# Fitting an antibody to a helix-turn-helix protein

An arginine, a lysine and a phenylalanine lie close together on one helix at this site, and just beyond them a short loop exposes its backbone before a stretch bearing glutamates. A binder has to meet opposite charges, cover nonpolar surface and satisfy backbone hydrogen bonds all at once. The target is a DNA-binding helix-turn-helix protein from the Terrabacteria group, possibly just one domain of it, and the binder is an antibody Fv.

Target sequence: MNKEEWYMKLGNSLFQARRKSGLSQEAVAEKLGVSRQTVSKWETDETVPDICQSKKMAVFYNMTLDDLIDFDLEQNKIQEIIEKRMNLWKKN

Starting antibody: VH: EVQLVQSGAEVKKPGASVKVSCEASGYTFTDYEINWVRQATGQGPEWMGWMNPEYDLAGYAQKFQGRVTLTGDTSISTAYMELSSLRSEDTAVYYCARGPSTESRSNDTGLTLWGRGTLVTVSS VL: DIVMTQSPSILSASVGDRVTITCRASQTVSSLLAWYQQKPAEAPKLLIYKASNLESGVPSRFSGSGSGTEFTLTISSLQPDDFGIYYCQQYFFSPYNFGQGTKVEIK

Predicted complex (target, then binder):
């Protein structure tokens, strides 16, 4: 897996985890002491949060750091399983 | 015309469950989140939760956690709200409402499009 | 939970009056606040989002202002079509609570 693929998944993982937590970008920014634009840049893969910021977000979202980083990957695996089952259903 | 079409009124007994449908028409169902809001007679609206049909992701108000399930069926552009263990205080009009884009990072909008509501009456 | 408190609960006004409704949050919601109008037997209708942005198709006599914990909805010249109940809603963090409502009555 190249770095570009990993970074694209990180931003989506941060976005989806935040949405699940019910916090706005503004709310996360306030909790971390950063600007909303900083959070937005993380979620679009323009910049990457440091390890401390990432750990704080994981705590805020009530999940492990691994779950936070891989959140989009886990959602993609679930979607792939659903699509395979739906395609199998359609062929029958 | 862009609209949300909800299923008809329901009468239920305490302890039962109800499942309200909300069909999106005139726009792409997976482009927007669906929120669910209820309103008892003479009361203000009460936000229940949201569902993102693109990522199959849902969030709930803590008050309803464990009793409410929000789902969608993309093949028929329809969102569902299921409320279990009904009580008389669950008697209300239940609305589905279109929220922000499913891809939106910022929460820049409110609930832009509402269904007409579904009356759910819970009585013994 | 963030509690949204509106004032006044009931507002009686004449056509042509300038009307101001206040919404107070129990903690900061930044600018993530919407205003809705609800007429009898209808669903709420979005008027203002992000505290001050007018939703498409809403008359320009409606305006919103504020940030943090204090917000106002203003109707610059009240029209007969404007009576009803007005609600604010915060979407800063879940649950995205509404205010209890302000009923605007025509004298």
């Amino acid at each position: 897996m190249n770095k570009e693929e990993w970074y694209m998944k990180l931003g989506n993982s941060l976005f989806q985890a935040r949405r699940k937590s019910g916090l706005s970008q503004e709310a996360v920014a306030e909790k971390l002491g950063v600007s909303r634009q900083t959070v937005s840049k993380w979620e679009t893969d323009e910049t990457v949060p440091d390890i401390c910021q990432s750990k704080k977000m994981a705590v805020f979202y009530n999940m492990t750091l691994d779950d936070l980083i891989d959140f989009d990957l886990e959602q993609n695996k679930i979607q792939e399983i659903i699509e395979k089952r739906m395609n199998l259903w359609k062929k029958n | 015309e862009v609209q949300l079409v909800q299923s008809g009124a329901e009468v239920k007994k305490p302890g039962a469950s109800v499942k309200v449908s909300c069909e999106a028409s005139g726009y792409t169902f997976t482009d927007y989140e669906i929120n669910w809001v209820r309103q008892a007679t003479g009361q203000g609206p009460e936000w229940m939760g949201w569902m993102n049909p693109e990522y199959d992701l849902a969030g709930y108000a803590q008050k309803f956690q464990g009793r409410v399930t929000l789902t969608g069926d993309t093949s028929i552009s329809t969102a569902y709200m299921e409320l279990s263990s009904l009580r008389s205080e669950d008697t209300a009009v239940y609305y589905c409402a279109r929220g922000p884009s499913t891809e939106s990072r910022s929460n820049d909008t409110g609930l832009t499009l509402w269904g007409r509501g579904t009356l759910v009456t819970v009585s013994s | 939970d963030i509690v949204m408190t509106q004032s006044p609960s009931i507002l009686s006004a004449s056509v042509g009056d300038r009307v101001t409704i206040t919404c107070r949050a129990s903690q900061t919601v930044s600018s993530l606040l919407a205003w809705y109008q609800q007429k009898p037997a209808e669903a709420p209708k979005l008027l203002i989002y992000k505290a001050s942005n007018l939703e498409s198709g809403v008359p320009s006599r409606f305006s919103g202002s504020g940030s943090g914990t204090e917000f106002t909805l203003t109707i610059s010249s009240l029209q007969p079509d404007d009576f009803g109940i007005y609600y604010c809603q915060q979407y800063f963090f879940s649950p995205y609570n509404f205010g209890q409502g302000t009923k605007v009555e025509i004298k």

Every structure and outcome here was computed, and none was measured at the bench. Numbering is sequential along each chain, and antibody residues are marked heavy-chain or light-chain. Each variant was built on, and compared with, the best design so far, called the incumbent.

## Heavy-chain N107G

Heavy-chain Asn107, in CDR-H3, only grazed target Arg19 and Ser24. Replacing it with glycine was expected to reduce affinity sharply, and the variant had no reliable binding pose. Such faint contacts do not explain the loss, though glycine may have loosened the loop in this background.

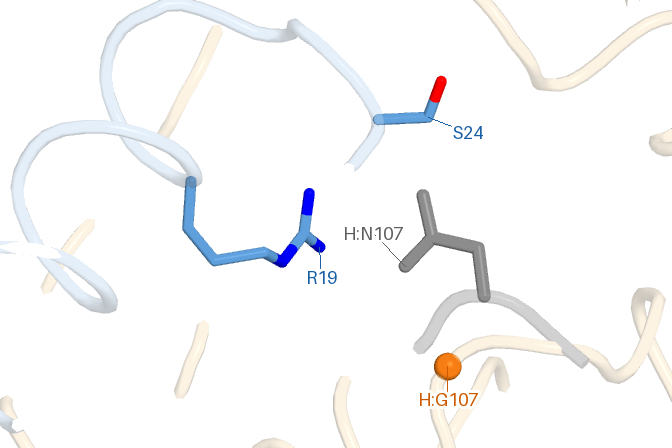
Heavy-chain N107G overlaid on the incumbent's pose near target Arg19 and Ser24, with the old side chain gray, the new one orange and target residues blue. In every panel, a dashed line is a polar contact in that particular model; the text counts only contacts that most of the models share.

## Heavy-chain S106H with light-chain Y91H/Y96E

Heavy-chain Ser106 brushed target Gln25 and Arg36, and light-chain Tyr91 brushed target Ser24. Light-chain Tyr96 hydrogen-bonded to target Arg19 and the Gly22 backbone. This variant came out far behind in the prediction, with no dependable pose. Tyr96 had the most contact to lose, but this comparison could not separate the substitutions.

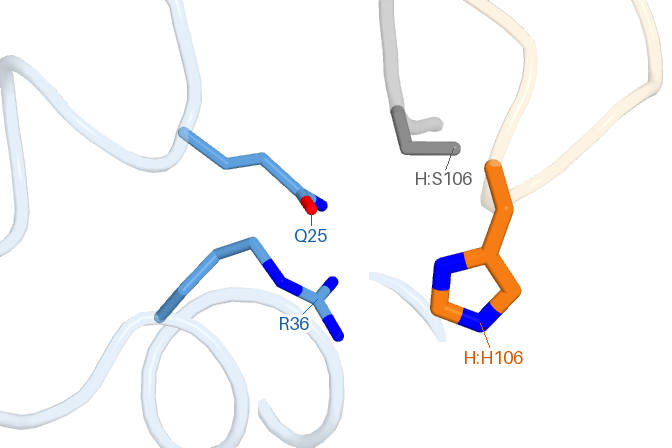
Heavy-chain S106H overlaid on the incumbent's pose beside target Gln25 and Arg36.

## Light-chain S30H

Light-chain Ser30, in CDR-L1, rested against target Glu26. With histidine there, predicted affinity was lower. His30 hydrogen-bonded to target Glu30 instead, and heavy-chain Asn107 settled against target Ser24. An exposed hydrogen bond competes with water, so it may not have repaid the lost fit against Glu26.

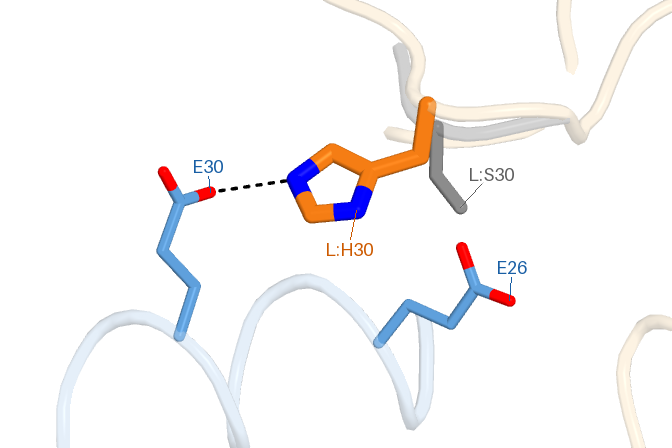
Light-chain S30H with target Glu26 and Glu30.

## Light-chain L32F/Y91L/F92Y

Light-chain Leu32 lay against target Glu26, while Tyr91 skimmed target Ser24. Light-chain Phe92 hydrogen-bonded through its backbone to target Ser24 and covered Glu26 and Ala27. The combination was predicted to destabilize the complex severely, and no clear pose emerged. Reshaping these neighboring side chains together may have spoiled their joint fit.

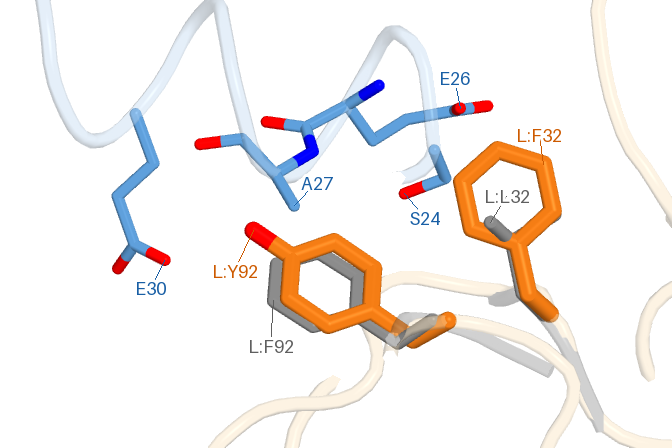
Light-chain F92Y and L32F overlaid on the incumbent's pose near target Ser24, Glu26, Ala27 and Glu30.

## Heavy-chain Y55S/L57Q with light-chain T28K

In CDR-H2, heavy-chain Tyr55 lay against target Phe15 and Gln16, and Leu57 against target Gln16, Lys20 and Phe71. Light-chain Thr28 hardly reached target Glu30. Predicted affinity was essentially unchanged, so the incumbent stayed.

Ser55 made no lasting contact, Gln57 hydrogen-bonded to the target's Gln16 backbone, and Lys28 remained marginal. Light-chain Tyr96 also lost its bond to target Arg19. The new backbone bond may have offset some of the lost packing.

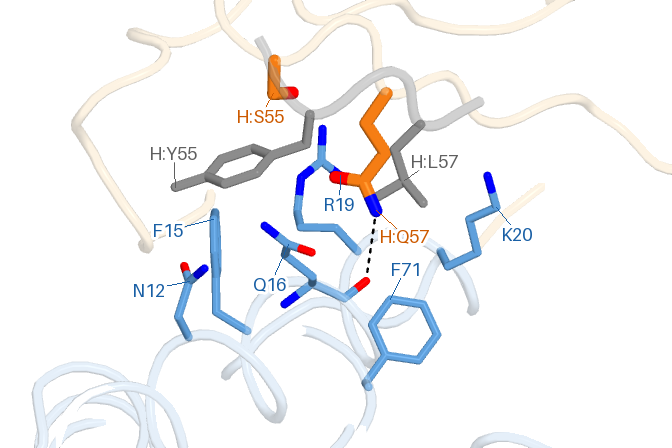
Heavy-chain L57Q and Y55S with target Asn12, Phe15, Gln16, Arg19, Lys20 and Phe71.

## Heavy-chain Y55F/A58G with light-chain L32F

Heavy-chain Tyr55 covered target Phe15 and Gln16, the heavy-chain Ala58 backbone bonded to target Lys20, and light-chain Leu32 met target Glu26. The variant was expected to be a much weaker binder, and its pose was uncertain. L32F had now appeared in two large predicted losses, suggesting that a rigid ring fitted poorly there, although it was never tried alone.

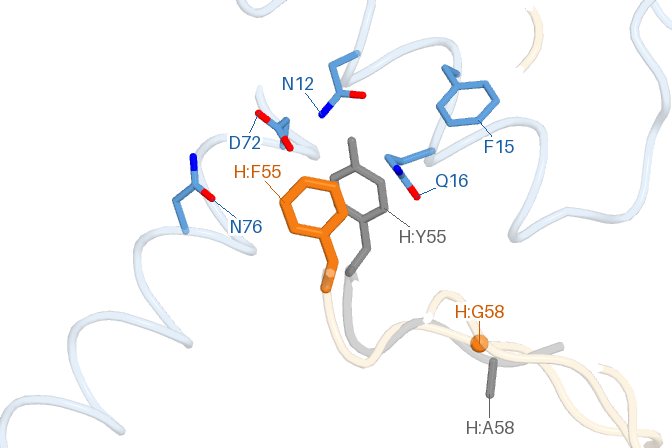
Heavy-chain Y55F and A58G with target Asn12, Phe15, Gln16, Asp72 and Asn76.

## Light-chain Y96E

Here light-chain Tyr96, the CDR-L3 residue bonded to target Arg19 and the Gly22 backbone, was changed by itself. Predicted affinity was far lower, with no convincing pose. Glutamate might seem a natural partner for arginine, but it is shorter than tyrosine and, when charged, cannot donate a hydrogen bond to a backbone carbonyl. This substitution alone could account for the earlier loss with S106H/Y91H/Y96E.

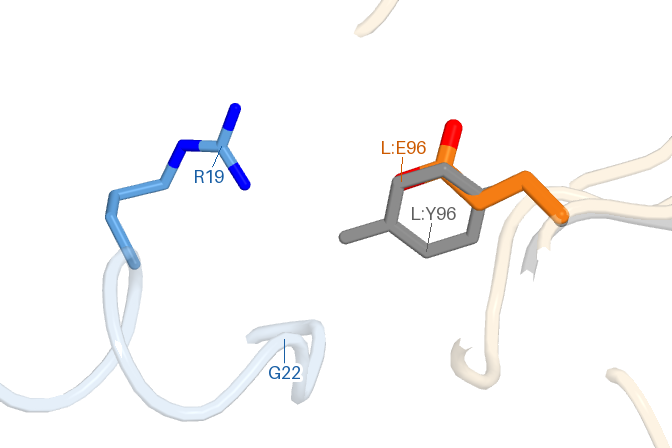
Light-chain Y96E overlaid on the incumbent's pose beside target Arg19 and Gly22.

## Heavy-chain D56N/T102R/S106R

All three heavy-chain residues were peripheral: Asp56 near target Gln75, Thr102 near Phe15, and Ser106 near Gln25 and Arg36. The variant came out behind in the prediction. None of the new residues held a contact, and the pose shifted, separating heavy-chain Leu57 from target Phe71 and light-chain Ser30 from target Glu26. Added positive charge may have been unwelcome near the target's arginines.

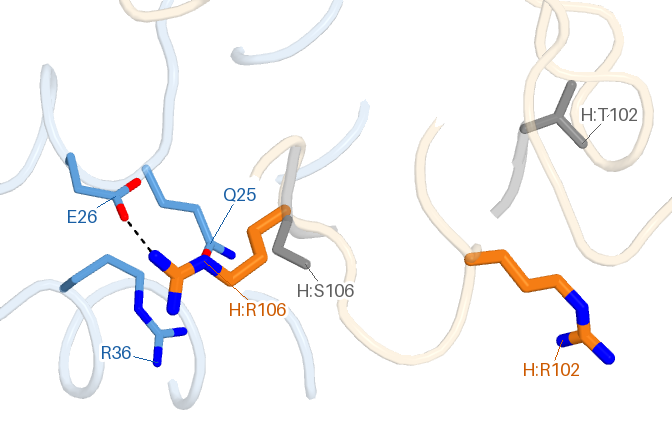
Heavy-chain S106R and T102R with target Gln25, Glu26 and Arg36.

## Heavy-chain N107H

Heavy-chain Asn107, at the fringe of target Arg19 and Ser24, next became histidine. This was predicted to destabilize the complex greatly, and no pose could be trusted. Both a smaller and a larger residue had now fared badly in the starting antibody, hinting at a role in loop shape that the contacts did not reveal.

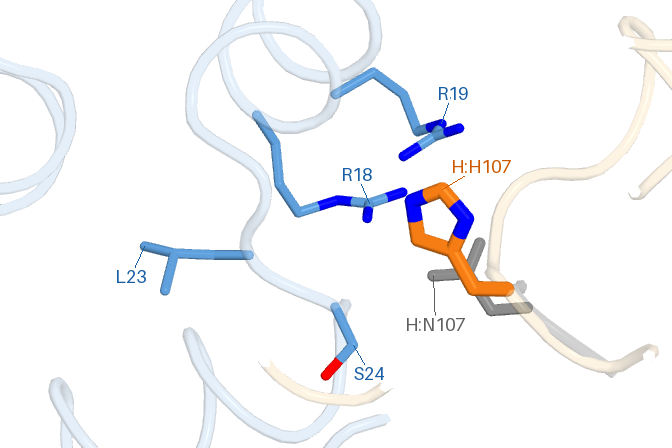
Heavy-chain N107H overlaid on the incumbent's pose near target Arg18, Arg19, Leu23 and Ser24.

## Heavy-chain S106I

Isoleucine replaced heavy-chain Ser106, which had only glancing contact with target Gln25 and Arg36. The substitution was expected to reduce affinity. Ile106 did pack against Arg36, but a branched nonpolar group may have been awkward at this polar edge. Every variant that enlarged this position had a lower predicted affinity, though only this one isolated the change.

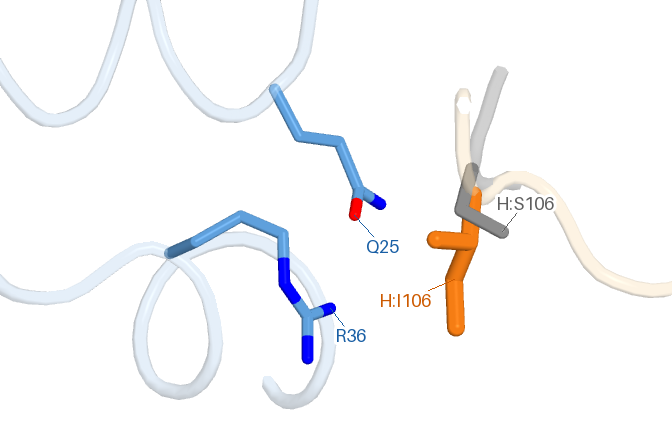
Heavy-chain S106I with target Gln25 and Arg36.

## Heavy-chain N52L

Heavy-chain Asn52, in CDR-H2, had no consistent contact with the target. Leucine in its place was expected to enhance affinity, and this variant became the incumbent.

Leu52 packed against target Phe15 and Arg19, and heavy-chain Thr102 also closed on Phe15. Leucine is about the size of asparagine but nonpolar, so it probably suited the aromatic ring and the hydrocarbon stem of the arginine. The predicted gain came despite light-chain Tyr96 losing its bond to Arg19, suggesting that tyrosine mattered more for its bulk or its bond to Gly22.

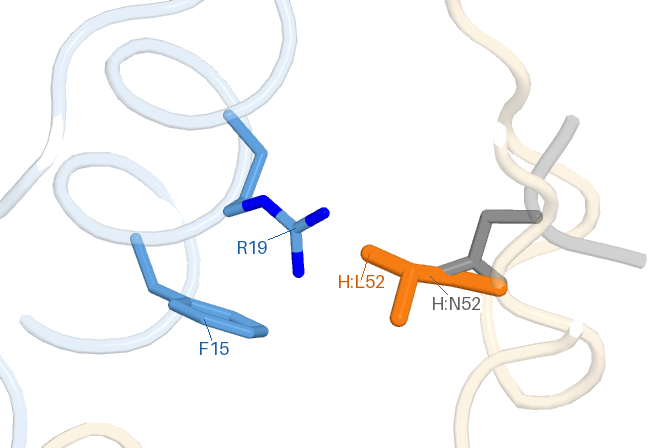
Heavy-chain N52L with target Phe15 and Arg19.

## Heavy-chain L57N

In the new incumbent, heavy-chain Leu57 sat against target Gln16 and Phe71. The asparagine variant was expected to be a weaker binder. Asn57 only skimmed Gln16, Lys20 and Phe71, and light-chain Lys50 came close to the like-charged target Arg36. Asparagine apparently gave up the packing without reaching the backbone bond that the longer glutamine had made.

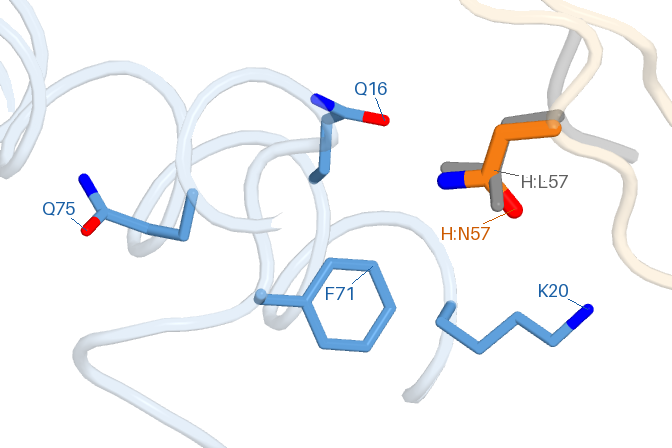
Heavy-chain L57N with target Gln16, Lys20, Phe71 and Gln75.

## Light-chain L32M

Light-chain Leu32, lying against target Glu26, became methionine. The prediction placed the variant about level with the incumbent, which was retained. Met32 kept the Glu26 contact, so a flexible nonpolar chain seemed an adequate replacement. Elsewhere, heavy-chain Thr102 left target Phe15 and light-chain Lys50 approached target Arg36.

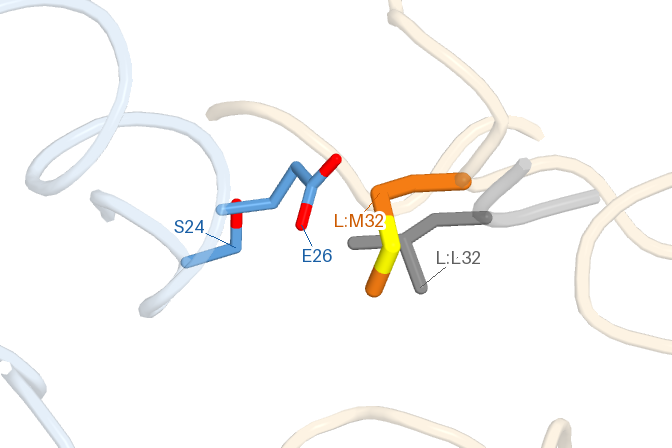
Light-chain L32M with target Ser24 and Glu26.

## Heavy-chain A58T with light-chain F92L/S94N

Each original residue used its backbone to bond to the target: heavy-chain Ala58 to Lys20, light-chain Phe92 to Ser24, and light-chain Ser94 to Gly22. Phe92 also covered target Glu26 and Ala27. Predicted affinity was much lower, and no credible pose remained. Side chains influence where the backbone lies, so these bonds may have been disturbed, though no single substitution could be blamed.

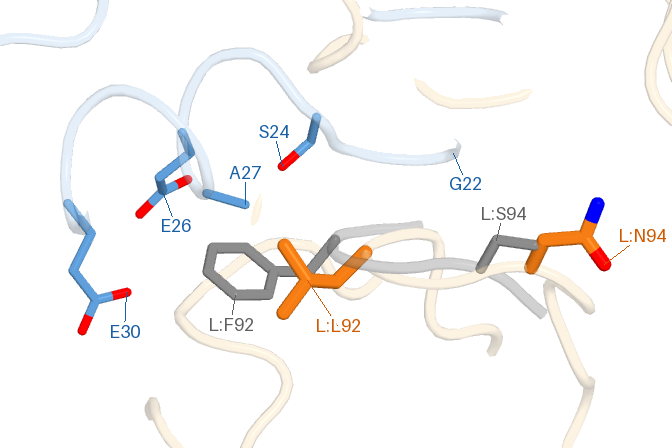
Light-chain F92L and S94N overlaid with target Gly22, Ser24, Glu26, Ala27 and Glu30.

## Heavy-chain E33D with light-chain Y91T/F93E

Heavy-chain Glu33, in CDR-H1, formed a salt bridge with target Arg19. Light-chain Tyr91 lightly touched target Ser24, and Phe93 leaned on target Leu23. This variant came out ahead in the prediction and became the incumbent, carrying N52L with it.

Asp33 kept the salt bridge, Thr91 still grazed Ser24, and Glu93 still lay against Leu23. These unchanged contacts do not explain the gain. A shorter acid may have positioned Arg19 better, or extra negative charge may have suited the nearby basic helix, but no substitution was isolated.

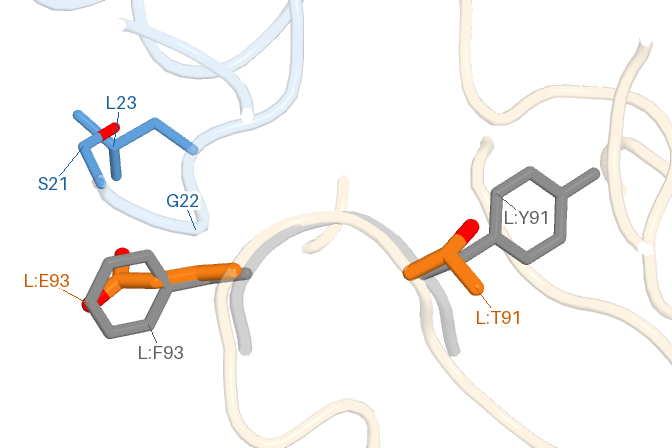
Light-chain F93E and Y91T with target Ser21, Gly22 and Leu23.

## Heavy-chain L57F/A58P with light-chain F92Y

Heavy-chain Leu57 touched target Gln16 and Phe71, and the Ala58 backbone bonded to target Lys20. Light-chain Phe92 engaged target Ser24, Glu26 and Ala27. Together the substitutions were predicted to destabilize the complex.

Tyr92 kept those contacts and added a hydrogen bond to target Glu30. In the heavy chain, Phe57 moved onto target Lys20 and Leu73, and Pro58 lost the backbone bond. Heavy-chain Tyr55 gained target Leu73, and Asp56 formed a salt bridge and a backbone bond with target Lys77, but both Leu52 and Tyr55 left target Phe15. The new contacts probably failed to make up for uncovering that ring and releasing the Lys20 bond.

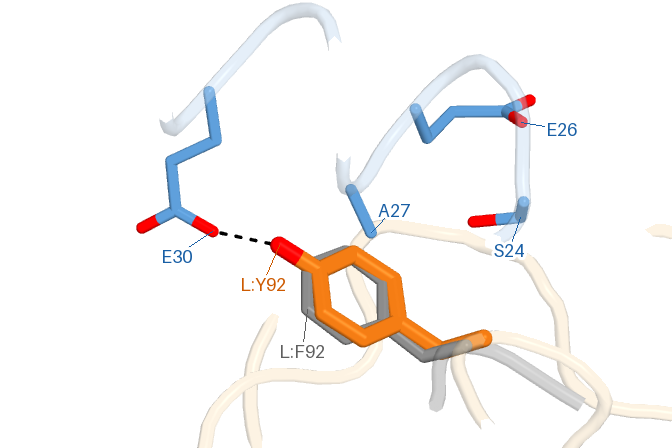
Light-chain F92Y with target Ser24, Glu26, Ala27 and Glu30.

## Heavy-chain N107G with light-chain T91N/F92Y

Heavy-chain Asn107 now brushed target Arg18, Arg19 and Ser24. Light-chain Thr91 grazed target Ser24, and Phe92 held Ser24, Glu26 and Ala27. Predicted affinity scarcely moved, and the incumbent stayed.

Gly107 made no lasting contact, Asn91 remained marginal, and Tyr92 again added a bond to target Glu30. N107G had caused a large predicted loss in the starting antibody, so its cost evidently depended on context. Either the improved interface tolerated it or the accompanying substitutions compensated.

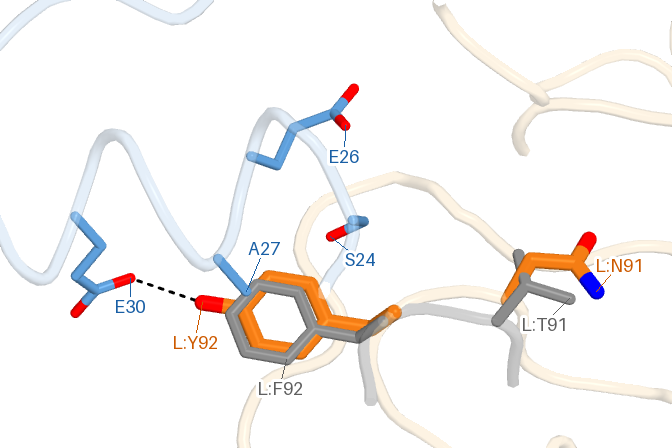
Light-chain F92Y and T91N with target Ser24, Glu26, Ala27 and Glu30.

## What this target wants from a binder

The best design combined heavy-chain E33D/N52L with light-chain Y91T/F93E. Its predicted affinity was far higher than that of the starting antibody, and its interface was modelled with confidence.

Final antibody: VH: EVQLVQSGAEVKKPGASVKVSCEASGYTFTDYDINWVRQATGQGPEWMGWMLPEYDLAGYAQKFQGRVTLTGDTSISTAYMELSSLRSEDTAVYYCARGPSTESRSNDTGLTLWGRGTLVTVSS VL: DIVMTQSPSILSASVGDRVTITCRASQTVSSLLAWYQQKPAEAPKLLIYKASNLESGVPSRFSGSGSGTEFTLTISSLQPDDFGIYYCQQTFESPYNFGQGTKVEIK

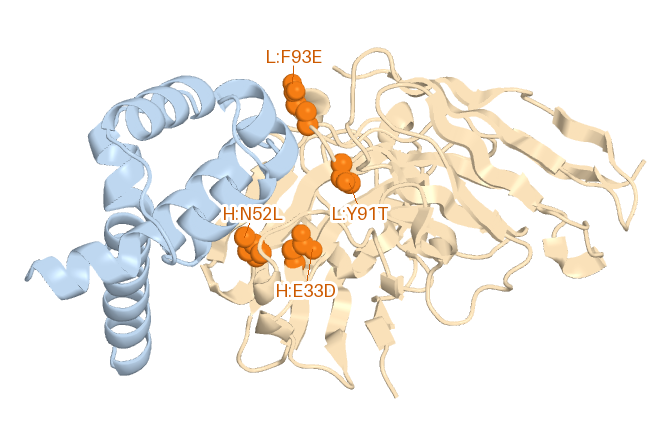
The whole final complex, with the target pale blue, the antibody pale orange and side chains that differ from the start as orange spheres.

The predictions favored surrounding target Arg19 and Phe15 with complementary chemistry. An acid at heavy-chain 33 met the arginine's charge, heavy-chain Trp50 and Leu52 lay against it, and Leu52, Tyr55 and Arg105 covered the phenylalanine. Heavy-chain Arg105, which also bonded to target Asn12, Arg18 and Gln25, was never varied, nor was Trp50. The clearest single gain came from the nonpolar residue at heavy-chain 52. Leucine at heavy-chain 57 was preferred to asparagine against target Gln16 and Phe71.

The predictions also favored preserving the backbone bonds of heavy-chain Ala58 to target Lys20 and of light-chain 92 and 94 to target Ser24 and Gly22. On the light chain, they supported tyrosine at 96, an aromatic ring at 92, leucine or methionine at 32, and serine over histidine at 30.

They disfavored glutamate at light-chain 96, larger residues at heavy-chain 106, and combinations that pulled CDR-H2 off Phe15. Heavy-chain Asn107 was risky to change despite its faint contacts. New contacts at the rim, with target Glu30, Arg36 or Lys77, never came with higher predicted affinity.